# Shaping a minibinder against a Microbacterium DUF4304 protein

Target, a DUF4304 domain-containing protein from Microbacterium: MPRVTAQSRYDELLTGFVAPALREHGWRGSRGRFTRRSEDISEKIEFQKSRASSAQTVLFRINRYRTCNATNEPIPQDDAPVEDRWLMISVADDFDPEPVVEQVLEGLRGLGALTSADEPGGAE

Starting binder, 90 residues: MSESEKEIEKAHQEVLKELDAFLEKGKITKKEFMKFLKKQAKKFTKVAVKQGKPNVEKYRKKFLKKLKKAKTKNEQHIAFTEFLEKVLNN

The site comprises the target's loop from Ser50 to Gln56, strand residues Thr57, Leu59 and Met88, and loop residues Trp86 and Asp94. The binder's helix 1 runs along the first loop, while helix 4 crosses the strands and also reaches that loop. Edited positions always belong to the binder. All structures and outcomes here are computed predictions, untested by experiment.

## The rim and the face of helix 4

The first candidate changes glutamate 24 to serine, lysine 73 to asparagine and asparagine 89 to glutamine. Its predicted complex appears less stable than the starting one. Ser24 gains a hydrogen bond to the target's Gln56, but position 73 loses its salt bridge to Asp94, and positions 88 and 89 their hydrogen bonds to Arg51. The losses probably outweigh the gain.

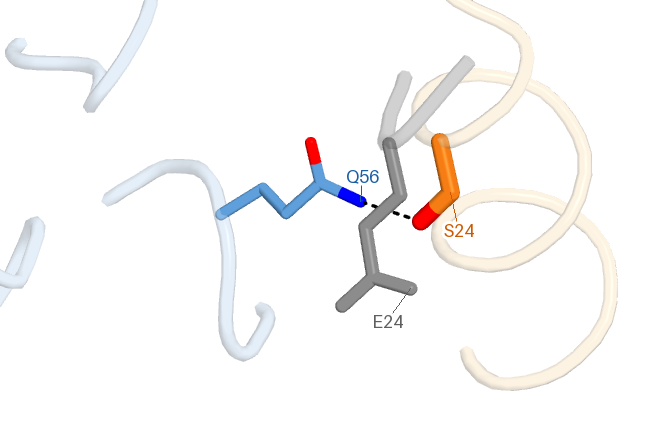
Glutamate 24 to serine beside Gln56, with the old side chain gray, the new one orange and target residues blue. Each close-up shows one of several predicted models, with close polar atoms joined by dashes; only those that persist from model to model count as bonds in the text.

On this prediction, changing leucine 16 to isoleucine, threonine 81 to arginine and leucine 84 to histidine would make binding far weaker. Arg81 finds hydrogen bonds to the target's Ala52, Ser54 and Thr57 but leaves Trp86. Both leucines packed on Ala52, which their replacements only graze, so polar gains may not repay lost nonpolar packing.

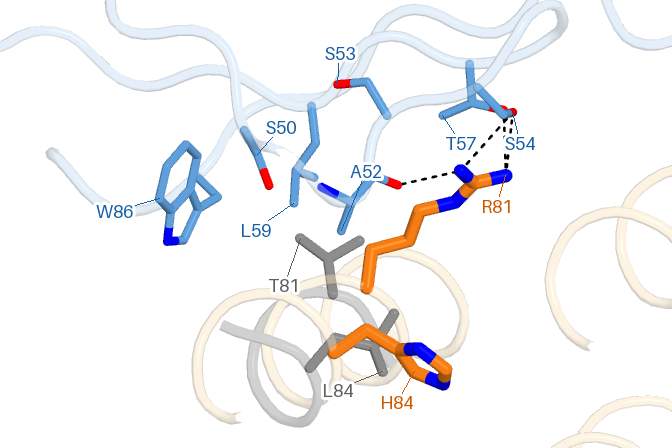
Threonine 81 to arginine and leucine 84 to histidine near the target's Ala52, Thr57, Leu59 and Trp86.

The model says that asparagine 74 to histidine with isoleucine 78 to glutamine greatly weakens the interface. Both original residues rested on the target's Met88, a greasy surface that plausibly suits isoleucine better than glutamine. The new pose is too uncertain to confirm this.

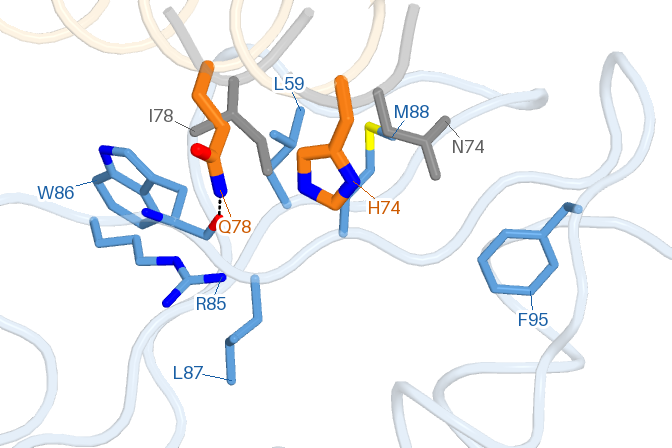
Asparagine 74 to histidine and isoleucine 78 to glutamine near the target's Trp86, Met88 and Phe95.

## Along the loop from Ser50 to Gln56

With histidine 12 to arginine, aspartate 20 to serine and glutamate 85 to proline, the candidate is predicted to bind less strongly than the best design so far, still the starting one. The binder shifts pose, placing Arg12 near the target's like-charged Arg61. Ser20 keeps a hydrogen bond to Ser54, but Pro85 loses those to Ser50 and Arg51 and may distort its helix.

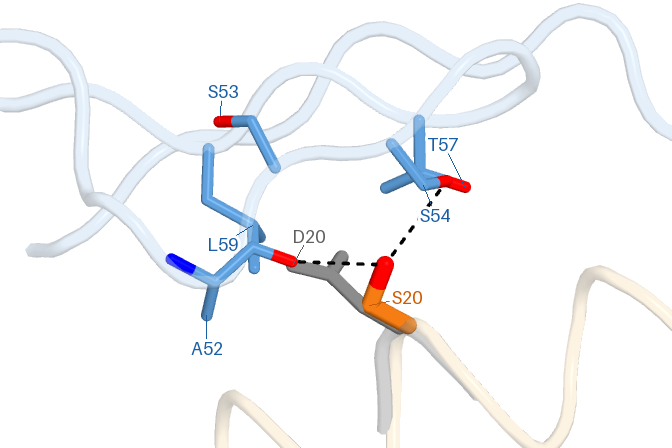
Aspartate 20 to serine near the target's Ala52 and Ser54, with the old binder laid onto the new pose.

In this model, aspartate 20 to histidine, glutamate 24 to aspartate and glycine 26 to valine appear to leave the binder far worse at binding. No reliable pose emerges. Positions 24 and 26 had only brushed the target, so suspicion falls on losing Asp20's hydrogen bonds to Ser54 and the backbone of Ala55 and Gln56.

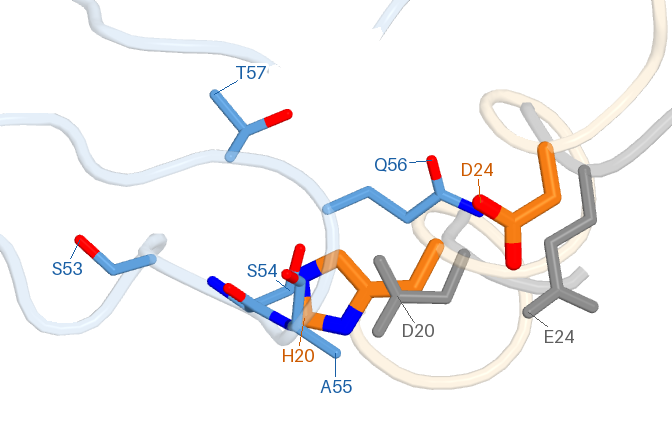
Aspartate 20 to histidine and glutamate 24 to aspartate near the target's Ser54 to Gln56, overlaid on the earlier pose.

Carrying histidine 77 to leucine and glutamate 85 to serine, the modelled complex appears much less stable, and its arrangement is uncertain. His77 lay against the target's Thr57 and Met88. Glu85 hydrogen-bonded to Ser50 and the Arg51 backbone, which serine may be too short to reach.

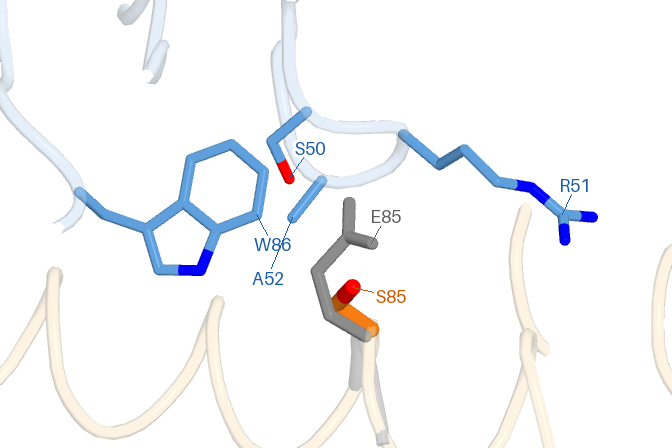
Glutamate 85 to serine near the target's Ser50, Arg51 and Trp86, overlaid on the earlier pose.

Changing aspartate 20 to serine, lysine 27 to isoleucine and leucine 88 to threonine would make predicted binding far weaker. The model cannot place this binder convincingly. Replacing Asp20 together with Leu88, which packed on the target's Arg51, may loosen both ends of the loop.

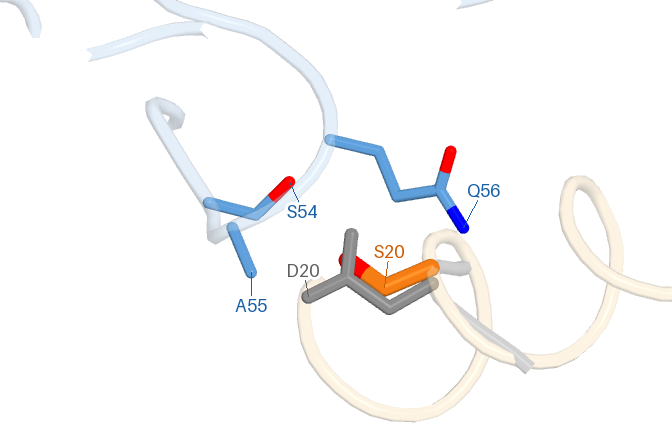
Aspartate 20 to serine near the target's Ser54 to Gln56, overlaid on the earlier pose.

## The flanks at Arg51, Gln56 and Met88

According to the model, glutamate 9 to glycine with asparagine 74 to aspartate severely weakens the interface. No dependable pose remains. Glycine cannot keep Glu9's salt bridge to the target's Arg51 and tends to destabilize helices, while aspartate brings charge to a position beside Met88. Either could matter.

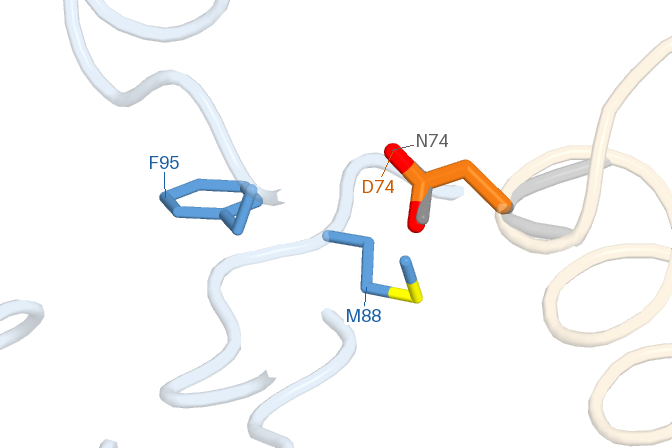
Asparagine 74 to aspartate near the target's Met88 and Phe95, overlaid on the earlier pose.

The candidate with aspartate 20 to leucine and glycine 26 to histidine is expected to bind far less strongly than the best design so far. Its placement is unresolved, but leucine's side chain cannot accept the hydrogen bonds that Asp20 took from the target's loop. The loop glycine may also matter for the binder's own shape.

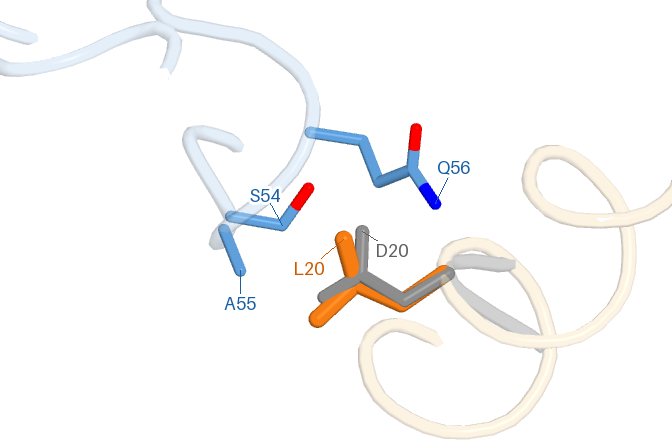
Aspartate 20 to leucine near the target's Ser54 to Gln56, overlaid on the earlier pose.

Asparagine 74 to leucine and leucine 84 to valine appear to leave the modelled binder much worse at binding. Leu74 still rests on the target's Met88, but the shorter Val84 loses Ala52, and the binder's Leu88 drops its backbone hydrogen bond to Arg51. Reach at position 84 may therefore matter.

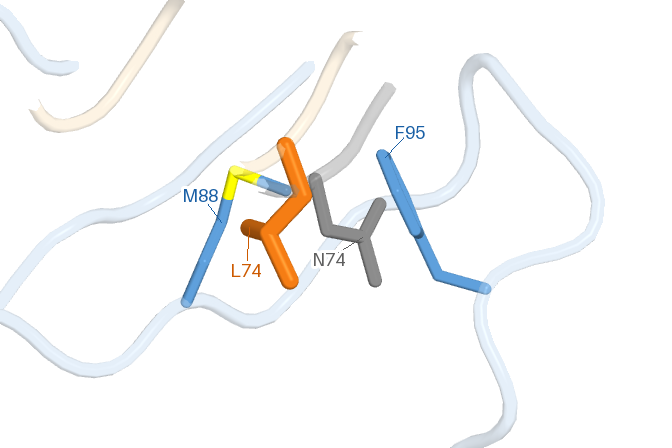
Asparagine 74 to leucine near the target's Met88 and Phe95.

With glutamate 9 to aspartate and histidine 12 to asparagine, the predicted complex appears more stable than that of the best design so far. These smaller residues keep the salt bridge and backbone hydrogen bond to the target's Arg51, though position 12 no longer packs on it. Farther off, Lys73 settles against the target's Asp94 and Asn74 against Phe95, while Asp20 gives up some loop contacts. A subtle reseating may explain the gain. Both edits carry forward.

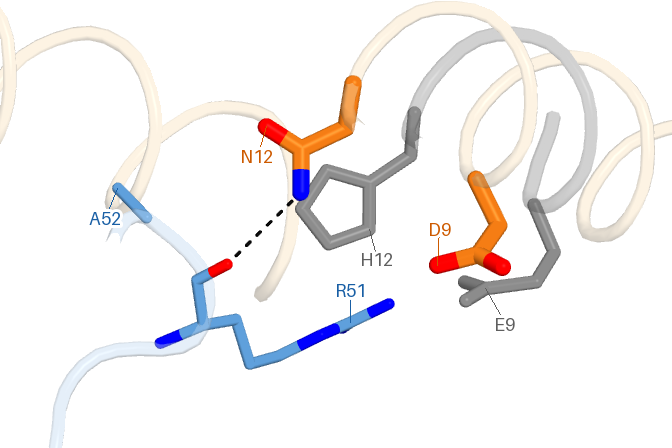
Glutamate 9 to aspartate and histidine 12 to asparagine beside the target's Arg51 and Ala52.

On this prediction, aspartate 9 to tryptophan and lysine 27 to asparagine would weaken binding relative to that new design. Position 27 keeps a backbone hydrogen bond to the target's Asp94. Trp9 packs on Arg51, apparently a poor exchange for the salt bridge.

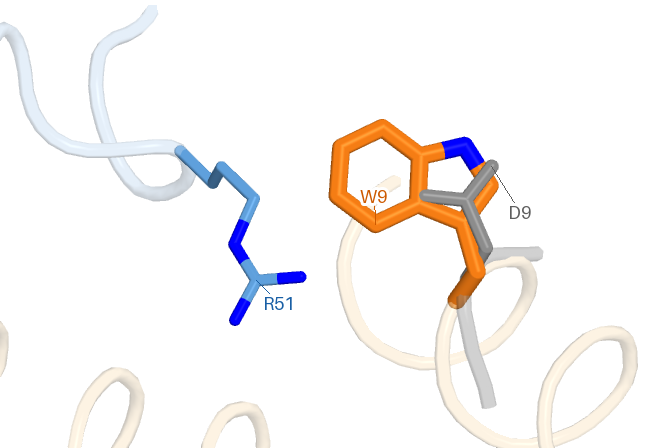
Aspartate 9 to tryptophan beside the target's Arg51.

## The surface around Ala52, Leu59 and Trp86

The model says asparagine 74 to glutamine with threonine 81 to alanine leaves the interface about as strong as before. Gln74 retains the target's Met88 but loses Phe95 and hydrogen bonds to Asp96 and Glu98. Ala81 keeps Leu59 but leaves Ala52 and Trp86. The contacts do not explain why this costs so little, and neither edit is kept.

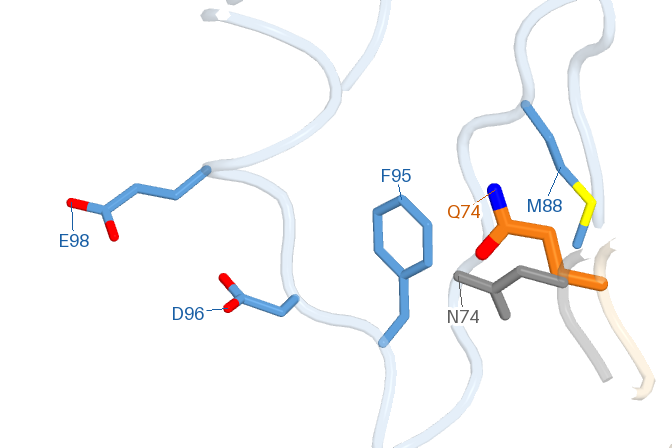
Asparagine 74 to glutamine near the target's Met88, Phe95, Asp96 and Glu98.

Given asparagine 12 to glutamine, threonine 81 to tryptophan and asparagine 89 to tryptophan, the candidate is predicted to bind far less strongly. It has no trustworthy pose. Thr81 fitted among the target's Ala52, Leu59 and Trp86, where tryptophan may be too bulky, and Gln12 might miss the Arg51 backbone.

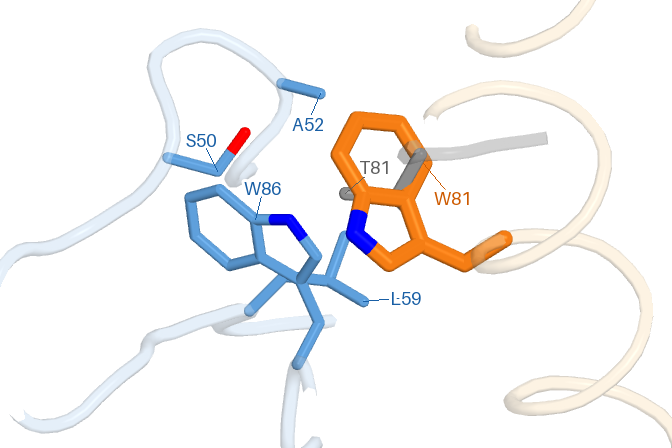
Threonine 81 to tryptophan near the target's Ala52, Leu59 and Trp86, overlaid on the earlier pose.

In this model, leucine 16 to phenylalanine, lysine 73 to tyrosine and lysine 86 to arginine appear to leave the binder far worse at binding. The pose is again doubtful. Phenylalanine could crowd the target's Ala52, and tyrosine cannot replace Lys73's salt bridge to Asp94. The binder's Lys86 had no lasting contact to lose.

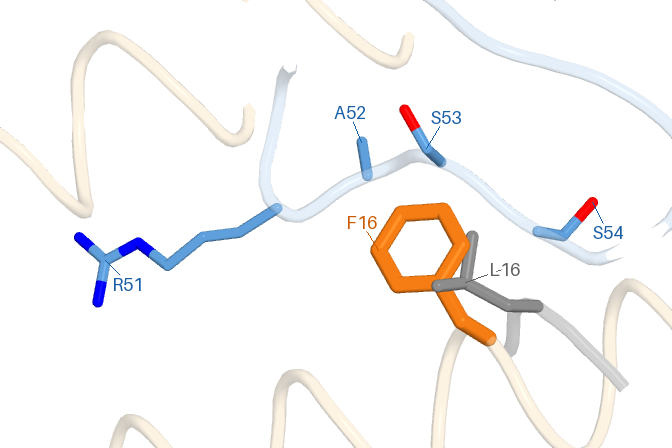
Leucine 16 to phenylalanine near the target's Arg51 to Ser54, overlaid on the earlier pose.

Carrying lysine 17 to serine, isoleucine 78 to phenylalanine and glutamate 82 to valine, the computed complex appears more stable than that of the best design so far. Where isoleucine touched only the target's Met88, Phe78 also spans Leu59, Trp86 and Leu87. Position 82 trades Trp86 for Leu59, and position 17 stays clear of the target. His77 and Glu24 gain hydrogen bonds to Thr57 and Gln56, while Asp9 loses its salt bridge. Broader nonpolar packing is the likely benefit, and all three edits carry forward.

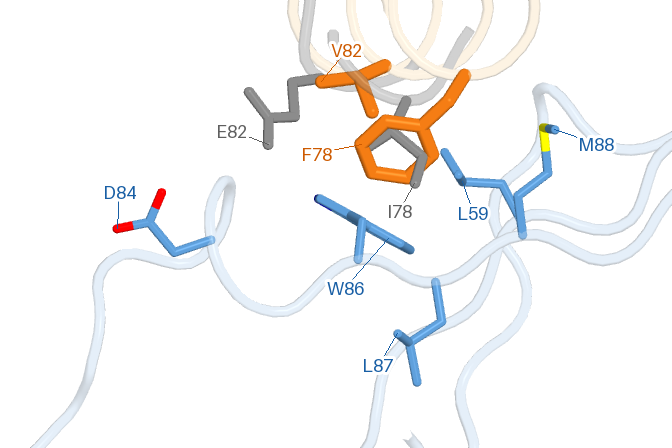
Isoleucine 78 to phenylalanine and glutamate 82 to valine beside the target's Leu59, Trp86, Leu87 and Met88.

Phenylalanine 78 to isoleucine, phenylalanine 80 to leucine and threonine 81 to glycine would make predicted binding weaker than in that design. Ile78 reaches only the target's Met88, Gly81 scarcely meets Ala52 and Leu59, and position 80 remains outside the interface. Asp9's salt bridge returns but apparently cannot offset the thinner packing.

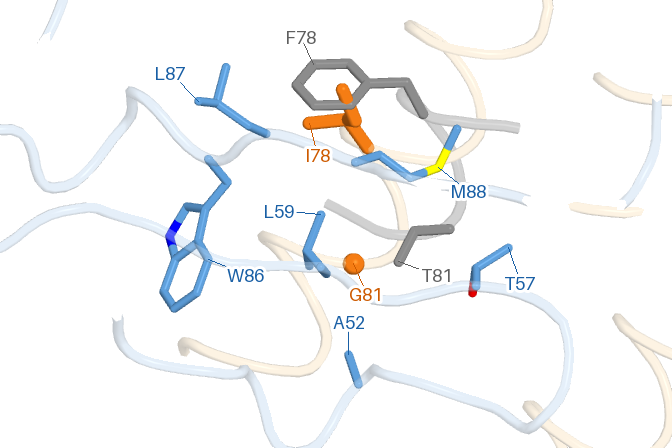
Phenylalanine 78 to isoleucine and threonine 81 to glycine near the target's Ala52, Leu59, Trp86 and Met88.

## What the target asks of a binder

The best design overall carries Asp9, Asn12, Ser17, Phe78 and Val82. It has a confidently modelled interface and is predicted to bind far better than the start.

Its sequence: MSESEKEIDKANQEVLSELDAFLEKGKITKKEFMKFLKKQAKKFTKVAVKQGKPNVEKYRKKFLKKLKKAKTKNEQHFAFTVFLEKVLNN

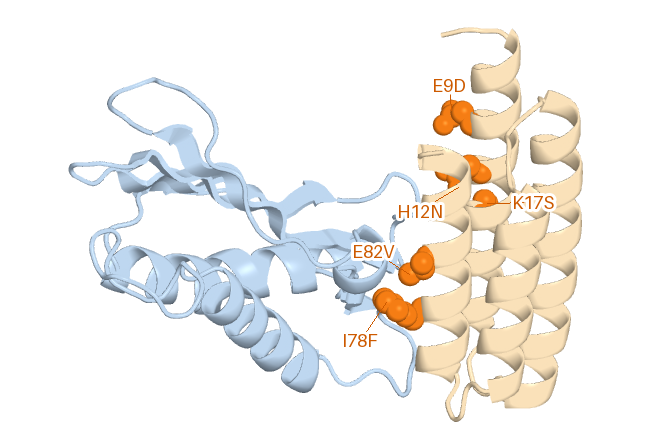
The final complex, with the target pale blue, the binder pale orange and side chains differing from the start as orange spheres.

Because edits always came in groups, individual roles remain inferences. The predictions favor a nonpolar center on helix 4: an aromatic ring at 78 over the target's Leu59, Trp86, Leu87 and Met88, with valine at 82 and a small residue such as threonine at 81. Leucines at 16, 84 and 88 cover the target's Ala52.

Around that center they favor polar partners: Asn12 for the target's Arg51 backbone, Asp20 for Ser54, Glu24 for Gln56, His77 for Thr57 and Glu85 for Ser50. At the edge, the binder's Asn74 rests on Phe95 and its Lys86 pairs with Glu83, while the salt bridge from position 9 appears dispensable in this final setting.

The predictions argue against replacing Asp20 or Glu85, putting bulky residues or glycine at 81, swapping out the leucines over Ala52, and using histidine, aspartate or leucine at 74.